The target is tRNA-uridine aminocarboxypropyltransferase 1 from Hexacorallia, possibly just one domain of it.

Target sequence: MAADSRECSSKIESKLNPFSDMKLASFEALNNVERRACAKCKSSRKYYCYKCYVVVGIDRSLIPVVKLPLQVHIVKHQLEVDGKSTSSHAAIMAAENVVIHDFPDVPEFKSKEKVVLVYPCETALTLSQLGKQSNCETENINQNIEEVVFIDSTWQQAHKIITDKRLENIQRIKIEDAKTYFWRTQRKPNTCLATIEAVYYFFKEYDKYILEREYDGRYDNLLYLFAFQYQRVQQEQRKSKRRKTSSMTDKQACCQKSRKLE

Starting binder: MTEKQKALKKEIYDMAKDAIHLLRLDPEEAFEKLYEEVKGTPFAQFGVTEEEGEKVYEDRVADYLKEIEERRRRQ

Here is the predicted structure of the unmutated complex.
Amino acid sequence: MAADSRECSSKIESKLNPFSDMKLASFEALNNVERRACAKCKSSRKYYCYKCYVVVGIDRSLIPVVKLPLQVHIVKHQLEVDGKSTSSHAAIMAAENVVIHDFPDVPEFKSKEKVVLVYPCETALTLSQLGKQSNCETENINQNIEEVVFIDSTWQQAHKIITDKRLENIQRIKIEDAKTYFWRTQRKPNTCLATIEAVYYFFKEYDKYILEREYDGRYDNLLYLFAFQYQRVQQEQRKSKRRKTSSMTDKQACCQKSRKLE
Amino acid sequence: MTEKQKALKKEIYDMAKDAIHLLRLDPEEAFEKLYEEVKGTPFAQFGVTEEEGEKVYEDRVADYLKEIEERRRRQ
């Protein structure tokens, strides 16, 4: 009975944490972090500054670093609420490889044949398909990918970015496993993956189909802040459900009084 | 507005943007949650009375929601 209960509890904990099978660093360094001004922009932040892409209130050496095999460009369009973007997670976790560009600032490439752009469209290839096309020495040379571009915007705003002349004639790539989500962070019908999820899955597929190497979890910490955010949101949702029940009772009584006075 | 009230107004703005980012909240939800965090001690730390802090908070909320509506019309 006791042994079975312990095993059951372990399985329940795994089902409640979609990141449980990942090689993530501990969140202990993020416990007891206090709000501080960002050293760069002086805005009041907790944990990290999503505008300056630096940690706040903690020694950066306590937060994992991810190294990526490509230069990463994220072209970001200003959203309705700037803070909902996860592109900052990539810039913090893989700072040596990630540059964020605020549209209309768009990177210009001298060797577009060495660049791919993640955008699901009719001409987009999967990395599996791109790997198969390189079955001769000339094609292998043309598959020497050095840089990847991601778009961080609404689907509608992505059209404005994708039609920029600086991004013409770059091979479009679509993520093959886009239906797999760690956590649904948005409910907008035209967004399937958070930007950090797209970066993560792209590099897993890049390892598999282009580098042809077995994945050992080397990119899992790209999701470190995303998984921490999941934990925080879940905690606040439990608090909000208790508060919402109490607040709904108070609001209902207030609304009934107002209607009676009409 | 005094300089103390302006500093508080900026702090509330920064805290709201942080809450939206960290907790994936709509602006209205963020300000509802944030009010419970700033009430009392944070007002005193900025050298404002409870009454002054309440007015600054309401002013910040109104300004931010107006800003969001203007962005929606431009998109």

Every structure and binding outcome below is computed, not measured.

The first mutant changes the binder's methionine 15 to isoleucine and lysine 17 to aspartate. Its interface with the target is predicted to be far less stable. Ile15 touches target Arg35 as methionine did. Asp17 removes a positive charge near target Lys51, which sounds helpful, but only grazes target Arg45 and Tyr50. The binder also shifts, and its His21 loses hold of target Tyr48 and Gln229.

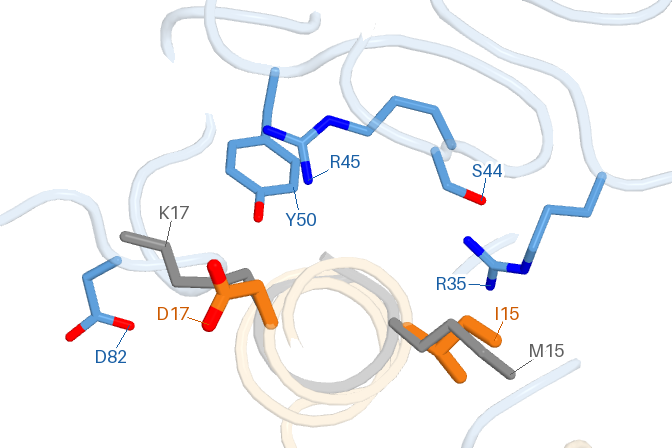
Lysine 17 to aspartate and methionine 15 to isoleucine near target Arg35, Arg45 and Tyr50, with old side chains gray, new ones orange and target residues blue. The close-ups each come from a single predicted structure, whose polar contacts are dashed; the text follows the consensus of the predictions, so the two can differ.

Changing lysine 17 to valine, aspartate 18 to tryptophan, leucine 23 to valine and isoleucine 68 to tyrosine gives a badly compromised predicted affinity. No reliable complex emerges, so only the old contacts offer clues. Binder Asp18, on the first helix, formed salt bridges with target Arg35 and Arg45, which a bulky, neutral tryptophan cannot do. That is one suspect among four replacements.

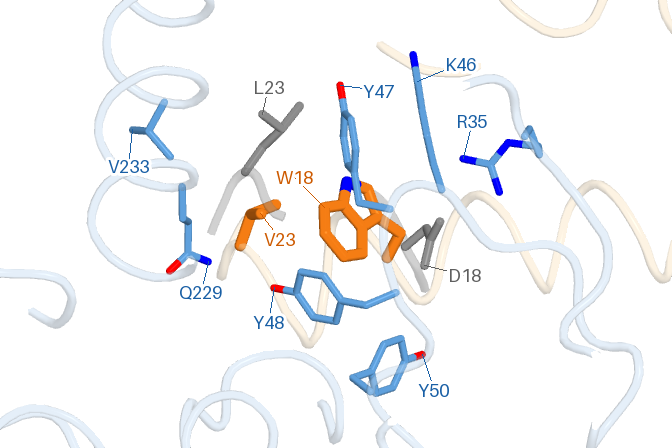
Aspartate 18 to tryptophan and leucine 23 to valine, overlaid on the earlier pose near target Arg35, Tyr48 and Gln229.

Versus the best design so far, still the starting binder, lysine 17 to aspartate with proline 42 to glycine is predicted to bind about equally well. Here Asp17 forms salt bridges with target Arg45 and Lys51 and a hydrogen bond to target Tyr50, while binder position 42 stays off the interface. The charges look better matched, but the pair brings no net gain and is not kept.

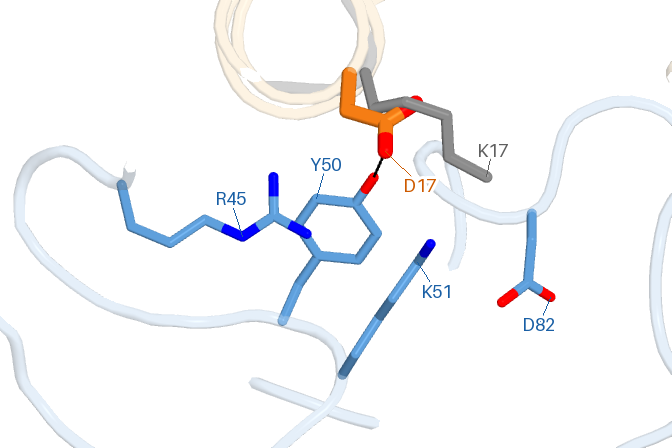
Lysine 17 to aspartate beside target Arg45, Tyr50 and Lys51.

After histidine 21 to leucine and leucine 22 to tryptophan, the modelled interface is less stable. His21 hydrogen-bonded to target Tyr48 and the Gly83 backbone, whereas leucine merely rests against target Val81 and Gly83. Trp22 takes up a bond to target Tyr48 and reaches Phe228, Gln229 and Arg232, but the binder moves and its Asp18 loses close contact with target Arg35 and Arg45. The extra bulk apparently does not make up for these losses.

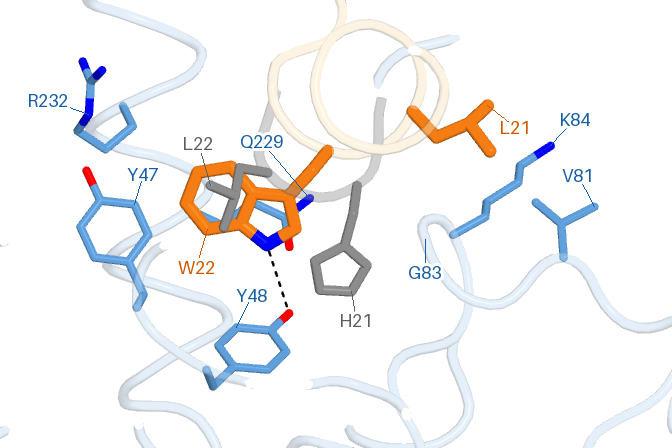
Leucine 22 to tryptophan and histidine 21 to leucine among target Tyr47, Tyr48, Gly83 and Gln229.

Together, methionine 15 to isoleucine, lysine 17 to aspartate, aspartate 59 to serine and arginine 60 to methionine improve the predicted affinity. Ile15 stays against target Arg35, and Asp17 pairs with target Arg45 and hydrogen-bonds to Tyr50. The binder's Leu25 backbone gains a bond to target Lys84, and its Arg74 and Gln75 reach target Gln78. Only positions 59 and 60 distinguish this from the first mutant, yet neither has a lasting target contact, so they may act through the third helix they sit in. All four replacements are carried forward.

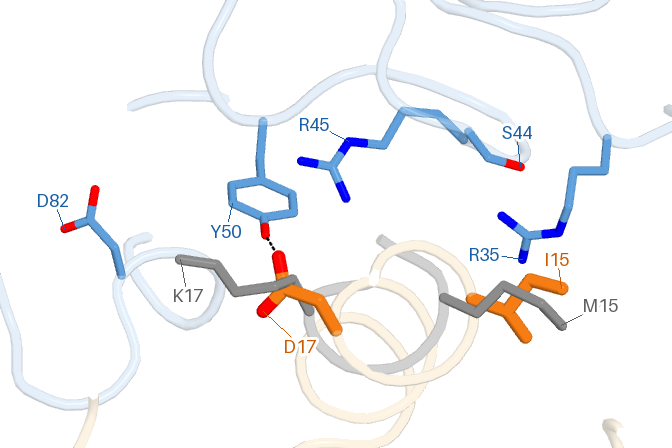
Lysine 17 to aspartate and methionine 15 to isoleucine near target Arg35, Arg45 and Tyr50.

Against this new best design so far, glutamate 11 to proline with isoleucine 20 to threonine is predicted to bind far worse. The model cannot place it with confidence. Glu11 hydrogen-bonded to target Ser44, and Ile20 only brushed target Val81 and Lys84. Proline cannot make that bond and may also distort the binder's first helix.

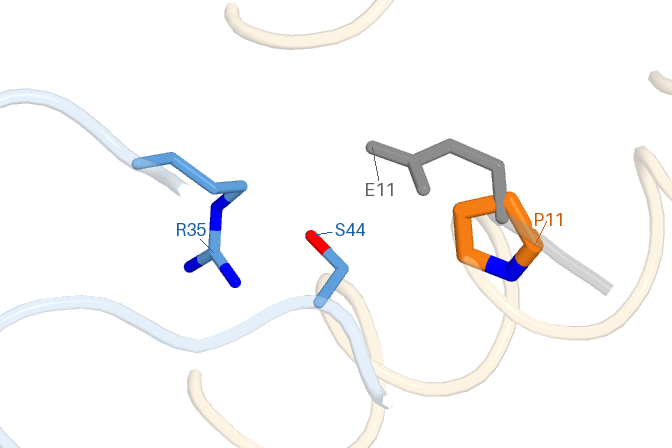
Glutamate 11 to proline near target Arg35 and Ser44.

The interface after arginine 24 to glycine and lysine 33 to arginine is expected to be much less stable. Arg33, on the second helix, preserves the salt bridge to target Glu236. Arg24, in the preceding loop, lay against target Trp183 and hydrogen-bonded to Gln229, and glycine does neither. The binder shifts and its Leu25 backbone lets go of target Lys84, making the loop replacement the likelier cause.

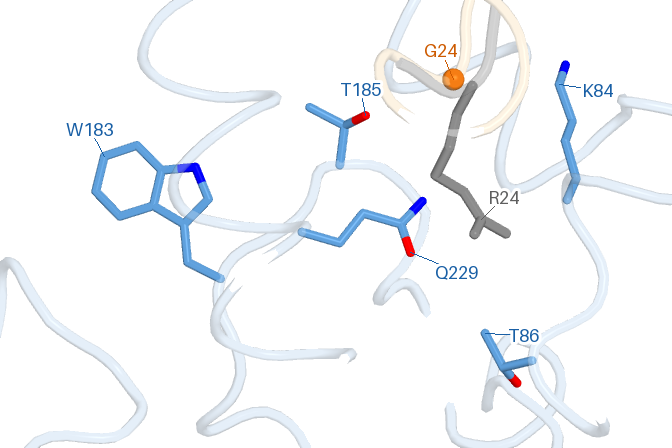
Arginine 24 to glycine near target Lys84, Trp183 and Gln229.

Introducing aspartate 14 to glutamate and leucine 22 to lysine sharply lowers the computed affinity. Glu14 keeps the bond to the target's Ser44 backbone but not the snug fit against Ser43 and Ser44. Lys22 trades leucine's contact with target Tyr47 for bonds to the Lys46 and Tyr48 backbone. The binder repositions, breaking the links from its Glu11 to target Ser44 and its Asp18 to target Arg45, so the new bonds seem to come at the expense of established ones.

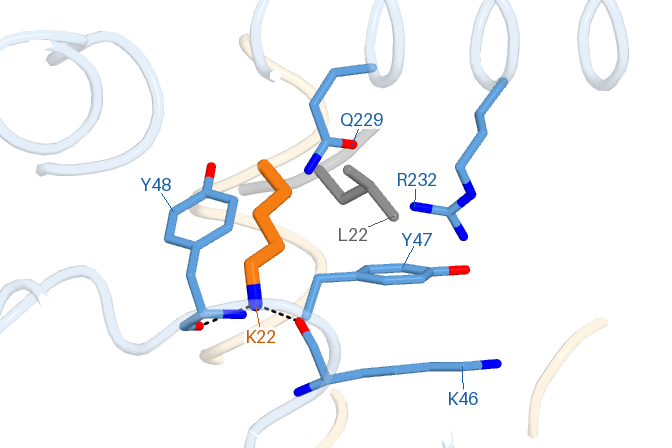
Leucine 22 to lysine among target Lys46, Tyr47, Tyr48 and Gln229.

Compared with the best design so far, glutamate 11 to alanine with arginine 72 to alanine binds far worse in the prediction. The first removes the hydrogen bond to target Ser44, and the second removes the third helix's salt bridge to target Glu80, leaving only a faint touch on Leu79. Binder Asp14 slides from target Ser43 and Ser44 toward Arg35, suggesting that one or both lost side chains held the binder in register.

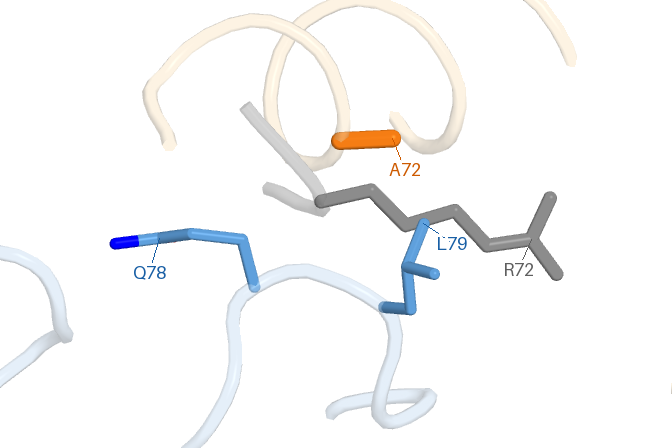
Arginine 72 to alanine near target Gln78 and Leu79, with the old binder overlaid on the new pose.

With aspartate 18 to tyrosine, histidine 21 to phenylalanine, isoleucine 68 to phenylalanine and arginine 72 to tyrosine, the predicted interface is far less stable. There is no trustworthy bound structure to inspect. These aromatic rings give up the charges that paired with target Arg35, Arg45 and Glu80, as well as histidine's hydrogen-bonding nitrogens, probably a poor trade on so polar a surface.

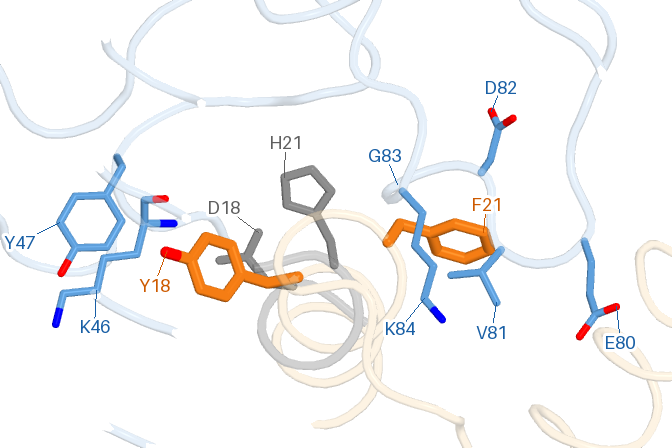
Aspartate 18 to tyrosine and histidine 21 to phenylalanine, overlaid on the earlier pose near target Lys46, Tyr47 and Gly83.

Changing isoleucine 20 to valine, arginine 24 to glutamate, lysine 33 to glycine and glutamine 75 to leucine leaves the expected affinity severely compromised. Val20 remains marginal. Glu24 still meets target Trp183 and gains a salt bridge to Arg184, but drops Gln229. Gly33 forfeits the salt bridge to target Glu236, and Leu75 swaps hydrogen bonds to target Gln78 and Gln157 for contact with Leu79 and Glu80. The new charge pair appears to be outweighed by the losses.

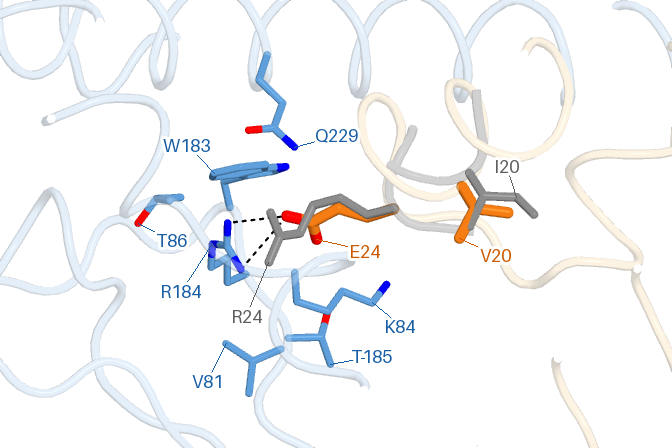
Arginine 24 to glutamate and isoleucine 20 to valine near target Val81, Trp183, Arg184 and Gln229.

Next to the best design so far, a mutant with aspartate 14 to proline, isoleucine 15 to leucine, leucine 22 to glutamate and arginine 24 to asparagine is predicted to bind much worse. Its placement is uncertain. Proline within the helix, a charge where leucine met target Tyr47, and a shorter reach toward target Trp183 could each contribute.

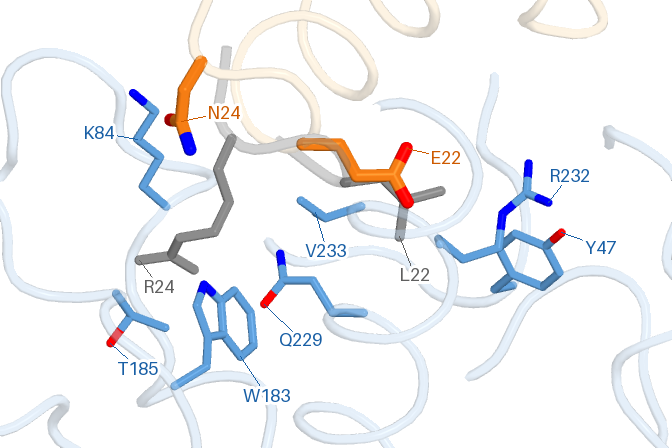
Arginine 24 to asparagine and leucine 22 to glutamate, overlaid on the earlier pose near target Tyr47, Trp183 and Gln229.

The modelled interface after aspartate 17 to serine, aspartate 18 to glutamate, histidine 21 to phenylalanine and tyrosine 64 to phenylalanine is far less stable. No dependable binding mode is found. Tyr64 had no regular target contact, but the other replacements alter neighbors that gripped target Arg45, Tyr48 and Tyr50. Keeping a negative charge at 18 is not enough in this combination.

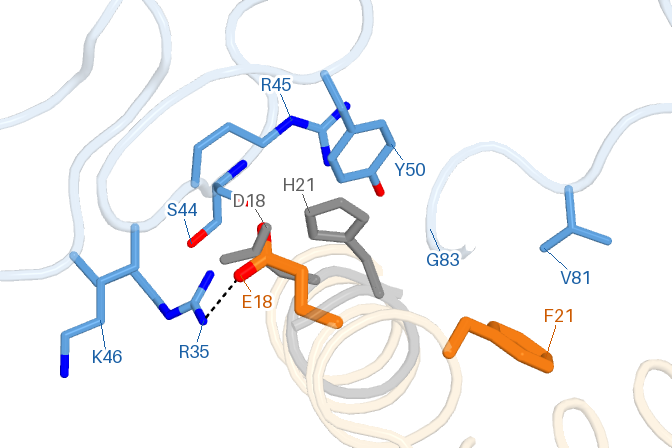
Histidine 21 to phenylalanine and aspartate 18 to glutamate near target Arg35, Arg45, Tyr50 and Gly83.

Glutamate 11 to leucine with aspartate 18 to asparagine gives a greatly reduced predicted affinity. Leu11 cannot hydrogen-bond to target Ser44 through its side chain. Asn18 still bonds to target Arg35 and the Lys46 backbone, but the salt bridges are gone, and the binder shifts so that its Arg24 leaves target Trp183. Since asparagine nearly matches aspartate in shape, the charge probably matters, though Leu11 may share the blame.

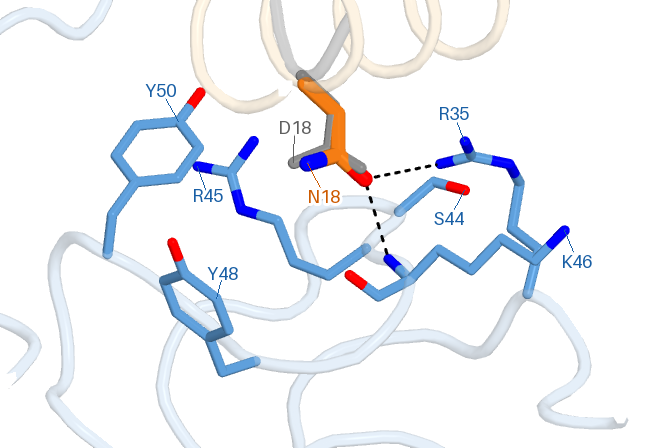
Aspartate 18 to asparagine among target Arg35, Arg45 and Lys46.

Relative to the best design so far, aspartate 17 to isoleucine, lysine 33 to valine, arginine 72 to tryptophan and arginine 74 to lysine are computed to bind far worse. The complex is too uncertain to read. The hydrophobic replacements rule out the earlier salt bridges to target Arg45, Glu236 and Glu80, which plausibly weakens the hold of every binder helix.

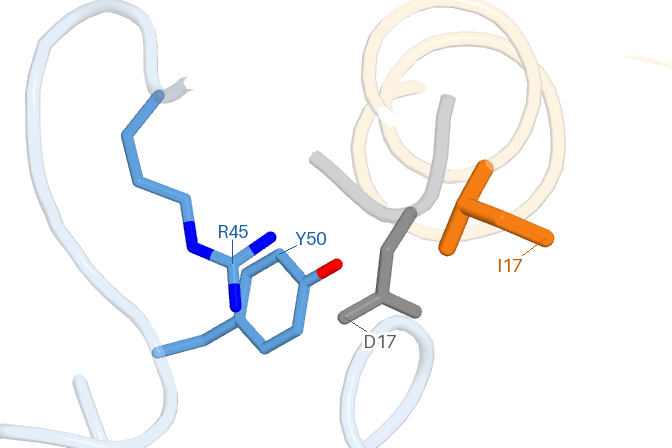
Aspartate 17 to isoleucine near target Arg45 and Tyr50.

After isoleucine 15 to leucine, aspartate 17 to glutamate, arginine 24 to glycine and lysine 66 to asparagine, the interface is predicted to be much less stable. Leu15 keeps its contact with target Arg35, and position 66 stays clear of the target. Glu17, despite its charge, loses the salt bridge to target Arg45, and Gly24 only skims target Lys84 and Trp183. Positions 17 and 24 are therefore the likelier causes.

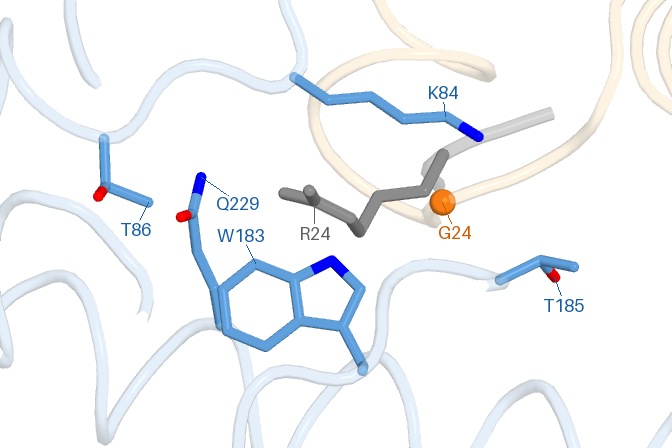
Arginine 24 to glycine near target Lys84, Trp183 and Gln229.

Introduced into the binder, alanine 16 to valine and glutamate 28 to glutamine give an improved predicted affinity. Neither position holds a target contact before or after, and binder Gln75 even loses its bond to the target's Gln78 backbone. The contacts do not explain this result. Both replacements are carried forward.

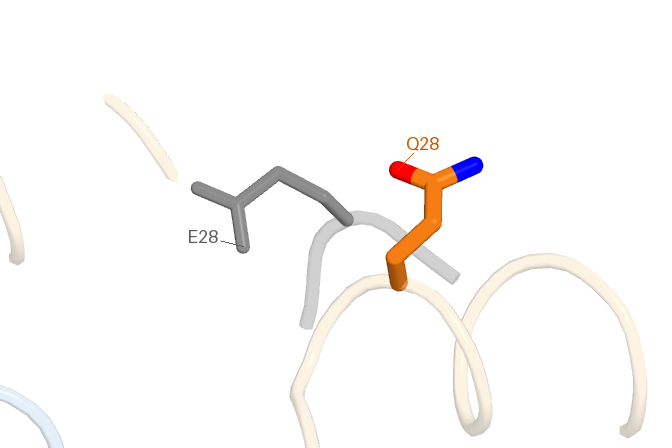
Glutamate 28 to glutamine, with no target residue close enough to draw.

Versus the updated best design so far, glutamate 11 to aspartate with aspartate 14 to glutamate is expected to bind worse. The shorter Asp11 loses the hydrogen bond to target Ser44. The longer Glu14 leaves Ser44 too, bonding instead to target Ser43 and Arg45, while binder Asp18 loses close contact with target Arg35. Both charges are unchanged, so side-chain length seems to matter here.

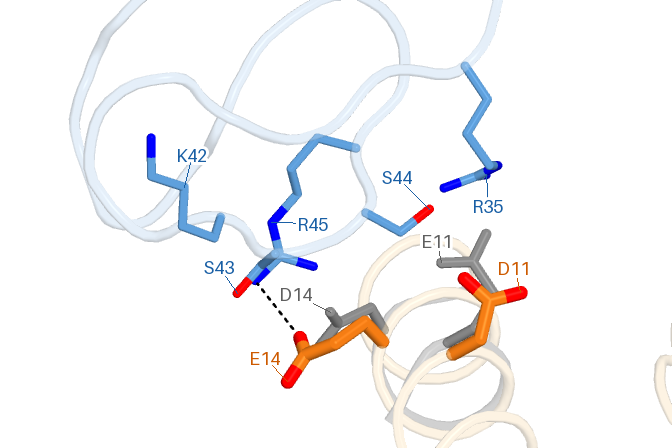
Aspartate 14 to glutamate and glutamate 11 to aspartate near target Ser43, Ser44 and Arg45.

The best design overall carries methionine 15 to isoleucine, alanine 16 to valine, lysine 17 to aspartate, glutamate 28 to glutamine, aspartate 59 to serine and arginine 60 to methionine. It is predicted to bind far better than the starting binder, with a confidently modelled interface.

Final binder: MTEKQKALKKEIYDIVDDAIHLLRLDPQEAFEKLYEEVKGTPFAQFGVTEEEGEKVYESMVADYLKEIEERRRRQ

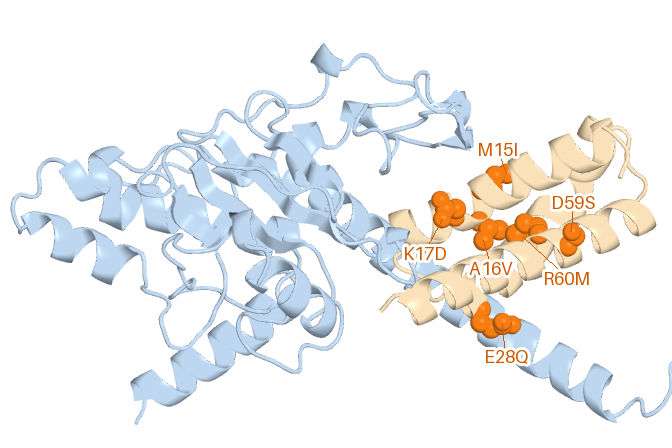
The whole final complex, with the target pale blue, the binder pale orange and side chains that differ from the start as orange spheres.

For this target, the predictions favor an acidic face on the binder's first helix: Glu11 and Asp14 at target Ser44, Asp18 between target Arg35 and Arg45, and Asp17 at target Arg45 and Tyr50, although Asp17 does not help in every combination. Further along, they favor hydrogen-bonding His21 and hydrophobic Leu22 at the target's tyrosines, Leu23 against target Arg232 and Glu236, and a long Arg24 reaching target Trp183 and Gln229. Positive side chains at binder positions 33 and 72 suit target Glu236 and Glu80, and a polar tail suits target Gln78 and Gln157.

The predictions disfavor proline in the first helix, glycine at 24, hydrophobic or aromatic residues in place of salt bridges, and swapping the acid lengths at 11 and 14. Every mutant changes several residues, so these are inferences about individual positions. Both predicted gains leave the original anchoring side chains intact and include replacements away from the contact surface.